# Nanobody recognition of an AcrR family transcriptional regulator

The target is an AcrR family transcriptional regulator from Micrococcales: MSLIKDDGNDADAPEPDAPAPKHRRRGEDLEIALLDAAWEEFKAVGFYDLTIDAVAQRAGTSRAVLYRRWPGKVELVAAAARHVILKGRGPAPEPTGSLREDLIEMMRWANRTDVRTLIDATQHVGIYLAGEGLTFADIRQLFMQGRPVRSFSPIELAVQRGEVDPRNVTARTASLPFDLFRHEVILNAQPLSDETINEIVDDIVLPLLTRKRDDA

The starting nanobody, numbered sequentially rather than by an antibody scheme: QVQLQESGGGLVQAGGSLRLSCAASGHTDDIASMGWFRQAPGKEREFVGAIDWLDGETSYADSVKDRFTISRDNAKNTVYLEMNNLKPEDTAVYYCAARVQGFGFDGFSYVKYYWGQGTQVTVSS

Predicted structure:
């Protein structure tokens, strides 16, 4: 059962001169299946009892296929957690031309992840990995090693059109909208209300990012 | 952390051309885009143009879009700014910027800019 590579579903039956990105169909489908299997194994047995062998068995593939993509179970579980958070959200919203509206719509988009899934993927995974000596910053770095998600950045677009001075954009200010989002989910175990989203954006994030610099 | 090294600045007469380059080194795997900003004395640092590292899509400030061209060499982690038909108003320090974007542990993205030290472009009348 080690022949999951080249499933028939990735044959691209209609067109041999198919559009780019061609490798996306085959590699992406396999990666999704491996990450789903890893997440199901994590939910079934937890991080401590999870093994690469058990994930491979659940996915119908070999250890070698998994090790080619993830060096160990820390990296695999982090990638699986990232995957399930994004899977629950669906497609990211289109840009609106307004920093305010873009931030609001991105927070509404983030609200689409089921709250239990979000807590499991963020807090419960984090607790187990902290037991392995990792900080949340280390775990965030592992998330950065995942497959890039093609989404717009409201802050980058605002910088480009002159709405935000790029010197206002730091690691703190750029992460703050979603740091506050995560805090609310953890605190209340509920999706954020529109009122809370508007307060975060209007009372905190916008004034901070759009402030004028003294030498302007 | 990402280190950026600009080159190619200098003095040019109005109507002339310059090409700036910027090489990124260090921890470059998470670069989402690279681009250019400029700052004239007494003015805010303003966006000039950028190129997306995944699909190569470019964007430009309105004031430069028909005269400036951004290109990239992903193998060298280098971005170029070709500036044509230069005007005295283009006189500024030009800063290379690399935008890093990623997901944290909780799946939310973050954005960070890395900056070069800048290179002077002076356009004489």
């Amino acid at each position: 059962m080690s022949l999951i590579k080249d499933d028939g579903n990735d044959a691209d039956a209609p067109e041999p001169d198919a559009p780019a990105p061609k490798h996306r169909r085959r590699g992406e489908d396999l990666e999704i299946a491996l990450l789903d299997a890893a997440w199901e194994e994590f939910k079934a047995v937890g991080f401590y009892d999870l093994t690469i062998d058990a994930v491979a068995q659940r996915a119908g593939t070999s250890r070698a296929v998994l090790y080619r993509r993830w060096p160990g179970k820390v990296e695999l579980v982090a990638a699986a957690a990232r995957h399930v958070i994004l899977k629950g959200r669906g497609p990211a919203p289109e840009p609106t031309g307004s920093l305010r509206e873009d931030l609001i719509e991105m927070m509404r988009w983030a609200n689409r992840t089921d709250v239990r899934t979000l807590i499991d993927a963020t807090q419960h995974v984090g607790i187990y990995l902290a037991g392995e000596g990792l900080t949340f910053a280390d775990i965030r770095q592992l998330f950065m090693q995942g497959r890039p998600v093609r989404s717009f950045s409201p802050i980058e677009l605002a910088v480009q059109r002159g709405e935000v001075d790029p010197r206002n954009v730091t690691a703190r200010t750029a992460s703050l909208p979603f740091d506050l989002f995560r805090h609310e989910v953890i605190l209340n175990a509920q999706p954020l209300s529109d009122e809370t989203i508007n307060e975060i954006v209007d009372d905190i994030v916008l004034p901070l990012l759009t402030r004028k610099r003294d030498d302007a | 952390q990402v280190q950026l090294q600009e080159s190619g600045g200098g003095l040019v007469q109005a109507g002339g051309s310059l090409r700036l380059s910027c090489a990124a080194s260090g921890h470059t795997d998470d670069i989402a885009s690279m681009g250019w900003f400029r700052q004239a004395p007494g003015k805010e640092r303003e966006f000039v143009g950028a190129i997306d590292w995944l699909d190569g899509e470019t964007s430009y400030a309105d004031s430069v879009k028909d005269r400036f061209t951004i290109s990239r060499d992903n193998a060298k982690n280098t971005v170029y700014l070709e500036m044509n038909n230069l005007k005295p108003e283009d006189t500024a320090v030009y800063y290379c910027a690399a935008r890093v974007q990623g997901f944290g542990f909780d799946g939310f993205s973050y954005v960070k800019y890395y900056w070069g030290q800048g290179t002077q472009v002076t356009v004489s009348s």

Every structure and binding outcome described here is a computational prediction, not a measurement.

Round 1. As far as predicted binding goes, D52E is neutral. In the starting design, which serves as the reference, CDR2 residue D52 has no consistent partner. The longer glutamate lies near the target's E156, a like charge, while binder Q39 gains a hydrogen bond to target D215. These effects may offset each other, and the mutation is not kept.

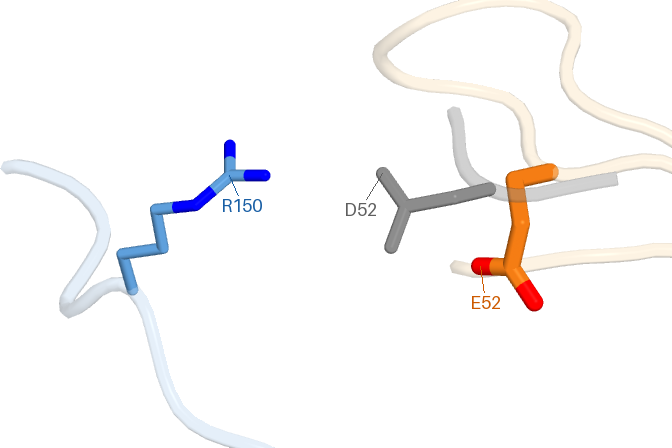
D52E beside target R150, with the old side chain gray, the new one orange and target residues blue. Here and below, any dashes link polar atoms that lie close in one sampled model; some don't hold up in repeat predictions, and the text doesn't count them.

Round 2. On this prediction, S33L/F105H/D106G/Y110N would make binding weaker. In the reference, CDR1 residue S33 grazes target E156. In CDR3, F105 rests against target T122 and F143, D106 brushes I85 and R89, and Y110 lies against R140 and M144. The variant cannot be placed reliably and is discarded. Giving up large aromatic surfaces is a plausible cause, but no single mutation can be blamed.

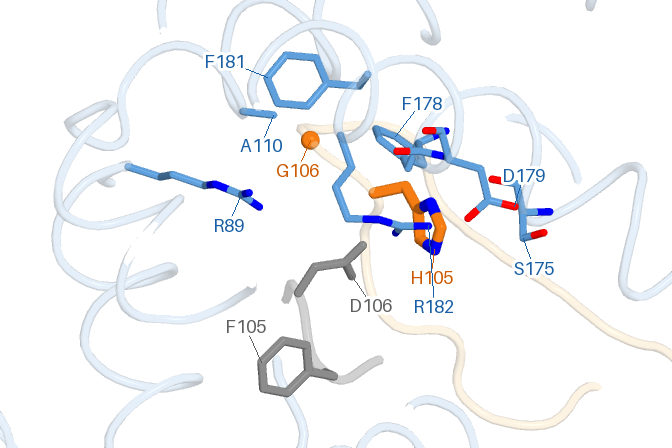
F105H and D106G, overlaid on the earlier pose, with target R89, F178, F181 and R182 among the residues drawn.

Round 3. The F108Y variant's modelled engagement with the target likely remains steady. Either ring at this CDR3 position lies against target F178, so the aromatic contact seems to matter more than the added hydroxyl. Binder Y110 loses contact with target R140 at no evident net cost. The reference keeps F108.

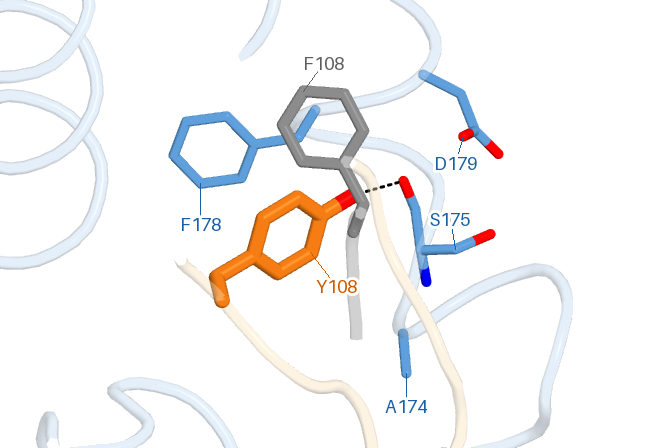
F108Y near target A174, S175, F178 and D179, with the old binder overlaid on the new pose.

Round 4. With S33L/D55I/S59R/G104S installed, the nanobody is expected to prove an inferior binder. The set replaces S59 of CDR2, which hydrogen-bonds to target Q160, and its neighbor D55, which has no regular partner. It also enlarges S33, near target E156, and G104 of CDR3, which skims target R140 and F143. Losing the hydrogen bond may contribute, but without a dependable pose the effects cannot be separated. None is retained.

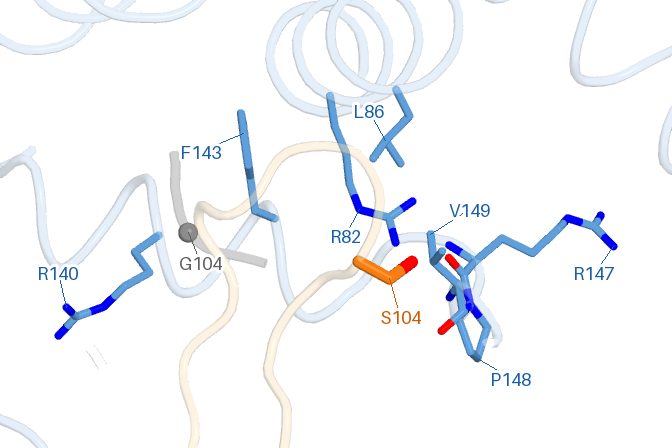
G104S, overlaid on the earlier pose, among target residues including R82, R140 and F143.

Round 5. Here is the computed call for S33K: binding is down. Because binder S33 sits at the edge of target E156, a lysine could in principle form a salt bridge, yet the variant finds no convincing placement. Together with the sets containing S33L, this suggests little room for a larger side chain, although only lysine is tested alone. S33 stays.

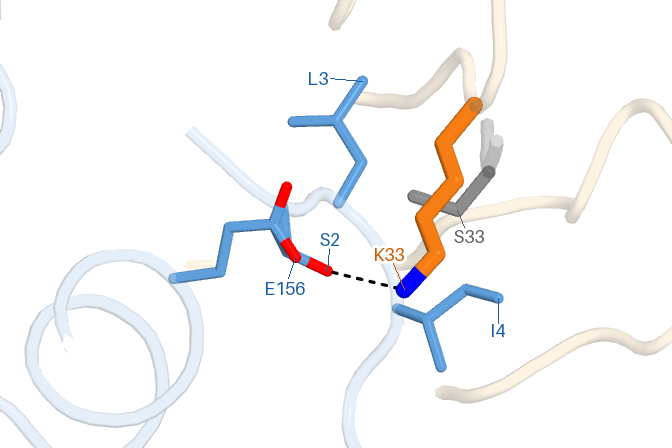
S33K with target S2, L3, I4 and E156.

Round 6. As far as predicted binding goes, F105N is detrimental. The binder's phenylalanine offers target T122 and F143 a broad nonpolar face, which a small polar amide cannot reproduce. The variant's pose is uncertain, so the explanation is an inference, but it also fits the earlier set containing F105H. F105 stays.

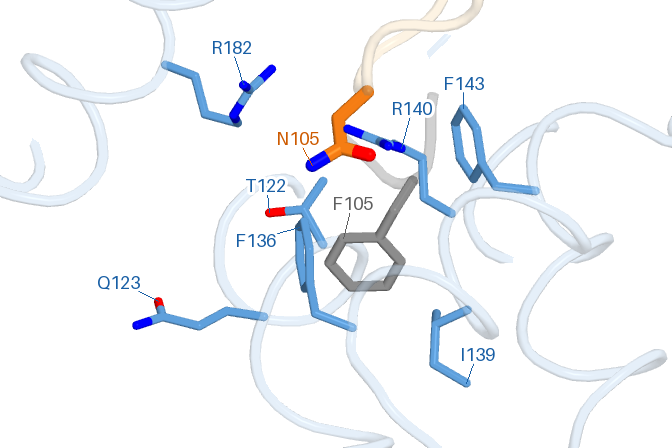
F105N among target residues including T122, F136, I139 and F143.

Round 7. On this prediction, E57D/S59Q/Y110N/Y113V would make binding much weaker. E57 in CDR2 has no stable contact to lose, but binder S59 bonds to target Q160, Y110 meets R140 and M144, and Y113 in CDR3 covers V169. Disturbing these sites together probably removes too much support, and no trustworthy pose emerges. Their individual shares are unknown, and the set is dropped.

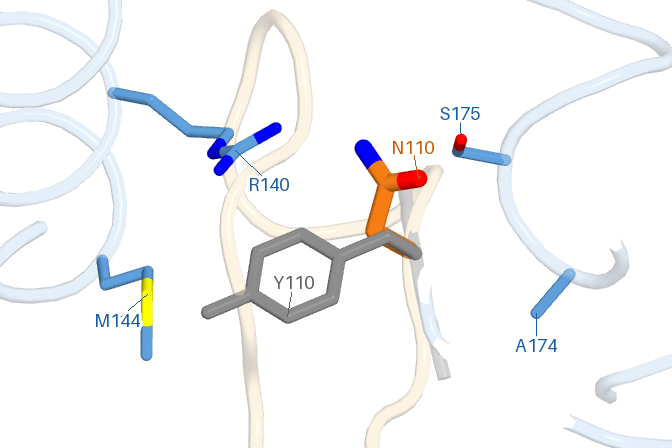
Y110N, overlaid on the earlier pose, with target R140, M144, A174 and S175.

Round 8. The G104T variant's modelled engagement with the target likely intensifies. The glycine skims target R140 and F143, whereas the threonine lightly touches F178. Nearby, binder F103 gains contact with target M144, and Y110 leaves R140. So faint a direct contact hardly explains the gain; the branched side chain may instead restrict CDR3 to a more suitable shape. G104T becomes the reference.

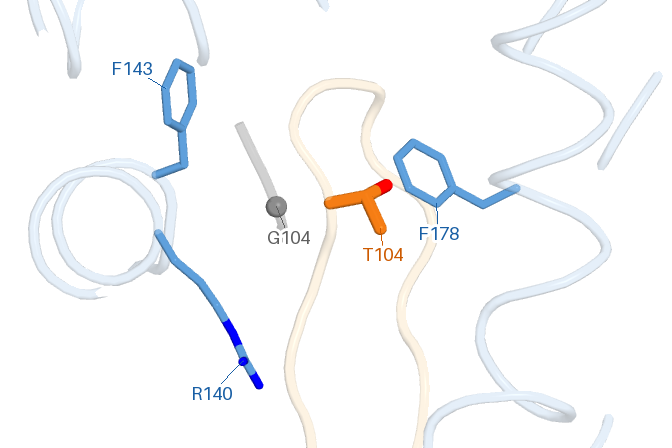
G104T with target R140, F143 and F178.

Round 9. With Y113W installed, the nanobody is expected to prove a far inferior binder. The tyrosine sits against target V169, and with tryptophan the complex has no reliable arrangement. The larger indole may not fit, and it lacks tyrosine's hydroxyl. Since the set containing the smaller Y113V also fares badly, this site may need a close match in shape. Y113 stays.

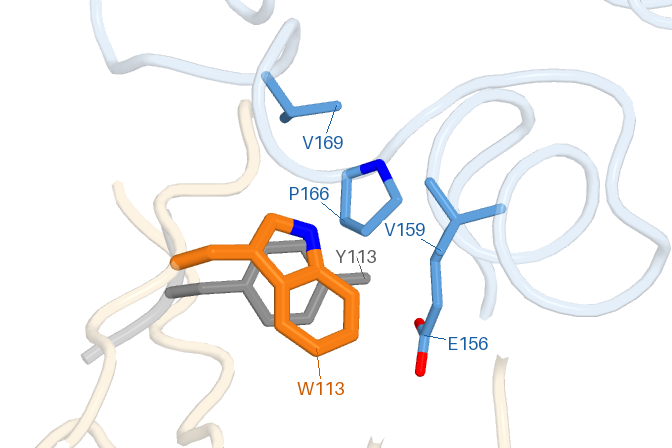
Y113W with target E156, V159, P166 and V169.

Round 10. Here is the computed call for D106E: binding is flat. The binder's aspartate makes only glancing contacts with target I85, R89, L118, F178 and F181. Glutamate reaches T122 and R182, forms a salt bridge with the latter, and adds a backbone hydrogen bond to R89. An acid suits these arginines, and the contacts do not explain why no gain follows. D106 stays.

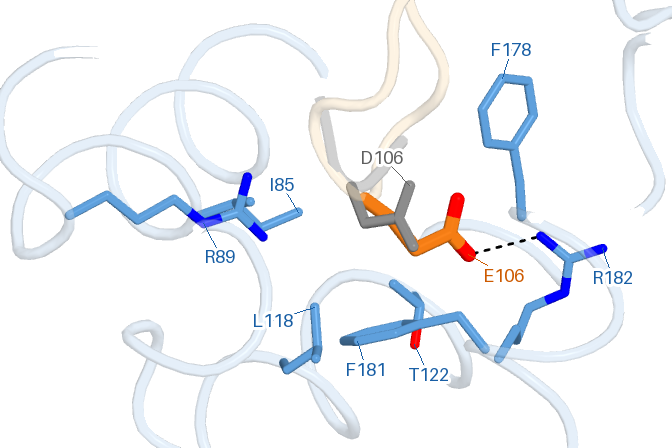
D106E among target residues including R89, T122 and R182.

Round 11. As far as predicted binding goes, Y110R is detrimental. In the current reference, binder Y110 leans on target A174. Arginine replaces a flat ring with a flexible, positively charged chain not far from target R140, and the pose becomes doubtful. A preference for the ring would fit both this result and the sets containing Y110N. The mutation is rejected.

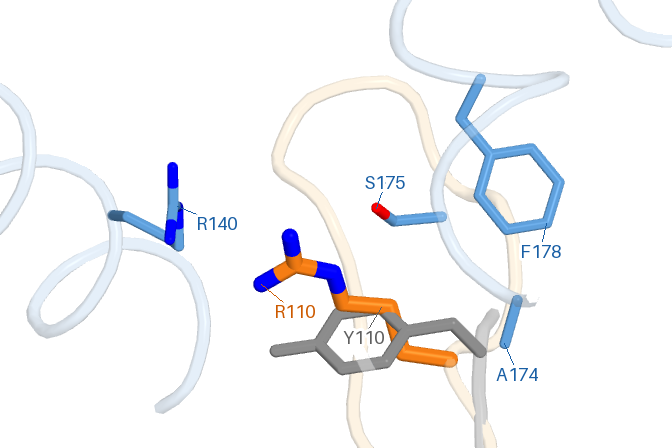
Y110R with target R140, A174, S175 and F178.

Round 12. On this prediction, G107R would make binding weaker. This CDR3 glycine passes close to target L86 and R89. Arginine would add bulk, bring positive charge toward R89 and limit backbone freedom. Any of these could be responsible, as the variant yields no credible pose to inspect. G107 stays.

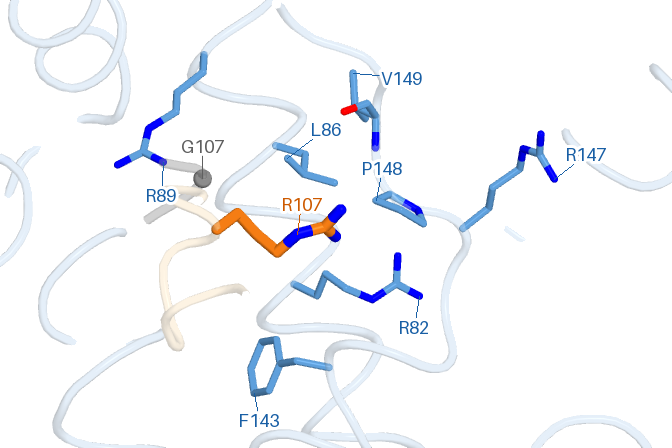
G107R among target residues including R82, L86 and R89.

Round 13. The F103E variant's modelled engagement with the target likely intensifies greatly. The CDR3 phenylalanine lies against target F143 and M144, while the glutamate forms a salt bridge with R82. Binder T104 adds a backbone hydrogen bond to the same arginine. Binder F105 shifts from target T122 toward A78 and A81, and Y110 leaves A174. Anchoring the loop to R82 appears to be worth more than the nonpolar contacts surrendered. G104T/F103E becomes the reference.

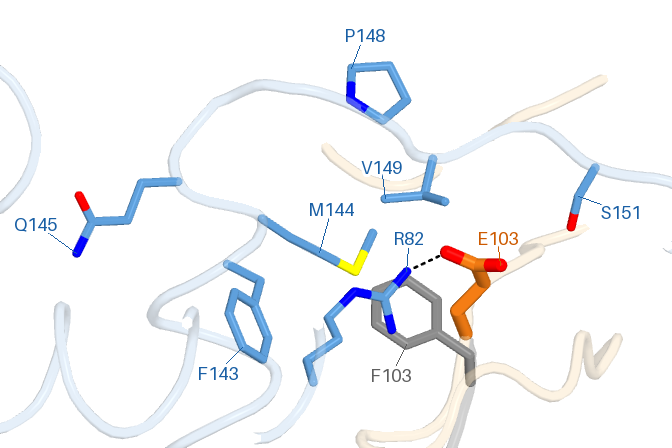
F103E among target residues including R82, F143 and M144.

Round 14. With D30S/G102Y/V111F/K112E installed, the nanobody is expected to prove a far superior binder. In CDR1, D30 only brushes target Q141 and M144, whereas serine hydrogen-bonds to Q141. In CDR3, previously unengaged positions find partners: Y102 lies against target R140, and E112 against T170 and A171. F111 keeps valine's contact with target I155 and extends to E156 and V169. Elsewhere, binder Q101 meets target M144, E103 meets F143, and F105 returns from A78 and A81 to T122. Framework residue E44 also loses its like-charge approach to target D165. Broader coverage probably drives the gain, though no one mutation can take the credit. All four join the reference.

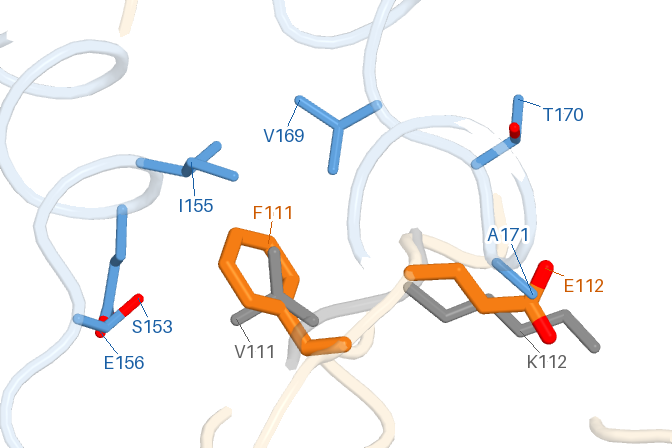
V111F and K112E with target S153, I155, E156, V169, T170 and A171.

Round 15. Here is the computed call for D52Y: binding is down. In this reference, binder D52 forms a salt bridge with target R150. Tyrosine gives that up, lying against E156 and hydrogen-bonding to both E156 and Q160. Binder S59 also bonds to target Q160, and Y102 replaces Q101 against M144. The new contacts apparently fail to repay the lost charge pair, a reading compatible with the neutral result for the acidic D52E. D52 stays.

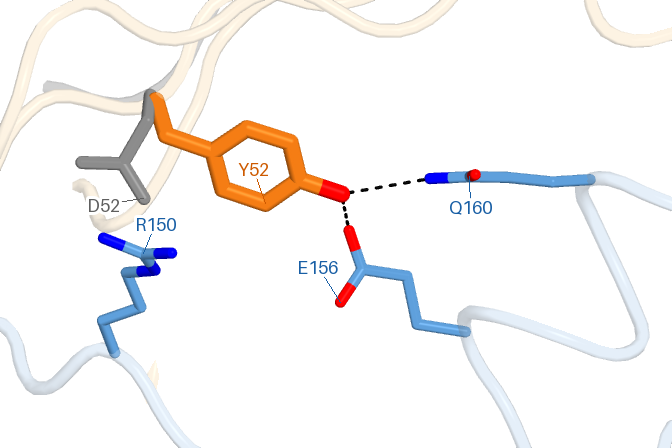
D52Y with target R150, E156 and Q160.

The best design overall comes from round 14 and carries D30S/G102Y/F103E/G104T/V111F/K112E. Its interface is modelled with confidence, and it is predicted to bind far better than the starting nanobody.

Its sequence is: QVQLQESGGGLVQAGGSLRLSCAASGHTDSIASMGWFRQAPGKEREFVGAIDWLDGETSYADSVKDRFTISRDNAKNTVYLEMNNLKPEDTAVYYCAARVQYETFDGFSYFEYYWGQGTQVTVSS

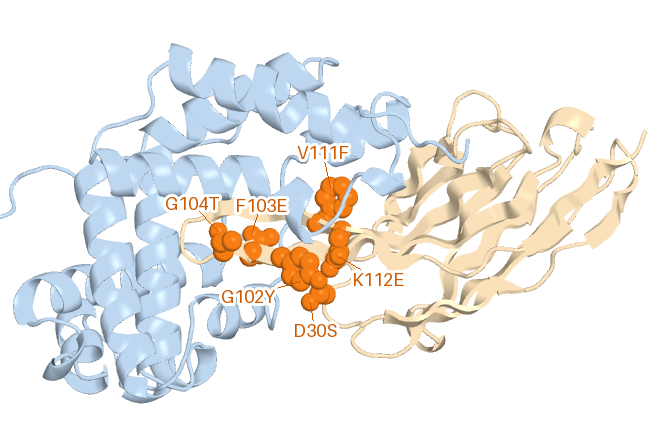
The final complex, with the target pale blue, the binder pale orange and side chains that differ from the start as orange spheres.

Against this target, the predictions favor an interface led by CDR3, with aromatic side chains on largely nonpolar helical surfaces. Binder F105 lies among target I85, A121, T122, F136 and F143. Position 108, which accepts phenylalanine or tyrosine, meets F178. Y110 spans target A171, A174, S175 and F178 and hydrogen-bonds to R140. F111 and Y113, aided by framework F37 and W115, cover the patch formed by target I155, V159, P166 and V169.

They also favor complementary charges around these rings: binder E103 for target R82, D106 for R182, D52 and D55 for R150, E44 for K212, and R99 for E156. Threonine is preferred to glycine at binder position 104, while S30, Y102 and E112 are supported only as part of the set with F111.

The changes they disfavor in the binder are polar replacement of F105, tryptophan at 113, loss of the acid at 52, and long basic side chains at 33, 107 or 110. Additional contacts alone, as D106E and D52Y show, do not ensure stronger predicted binding.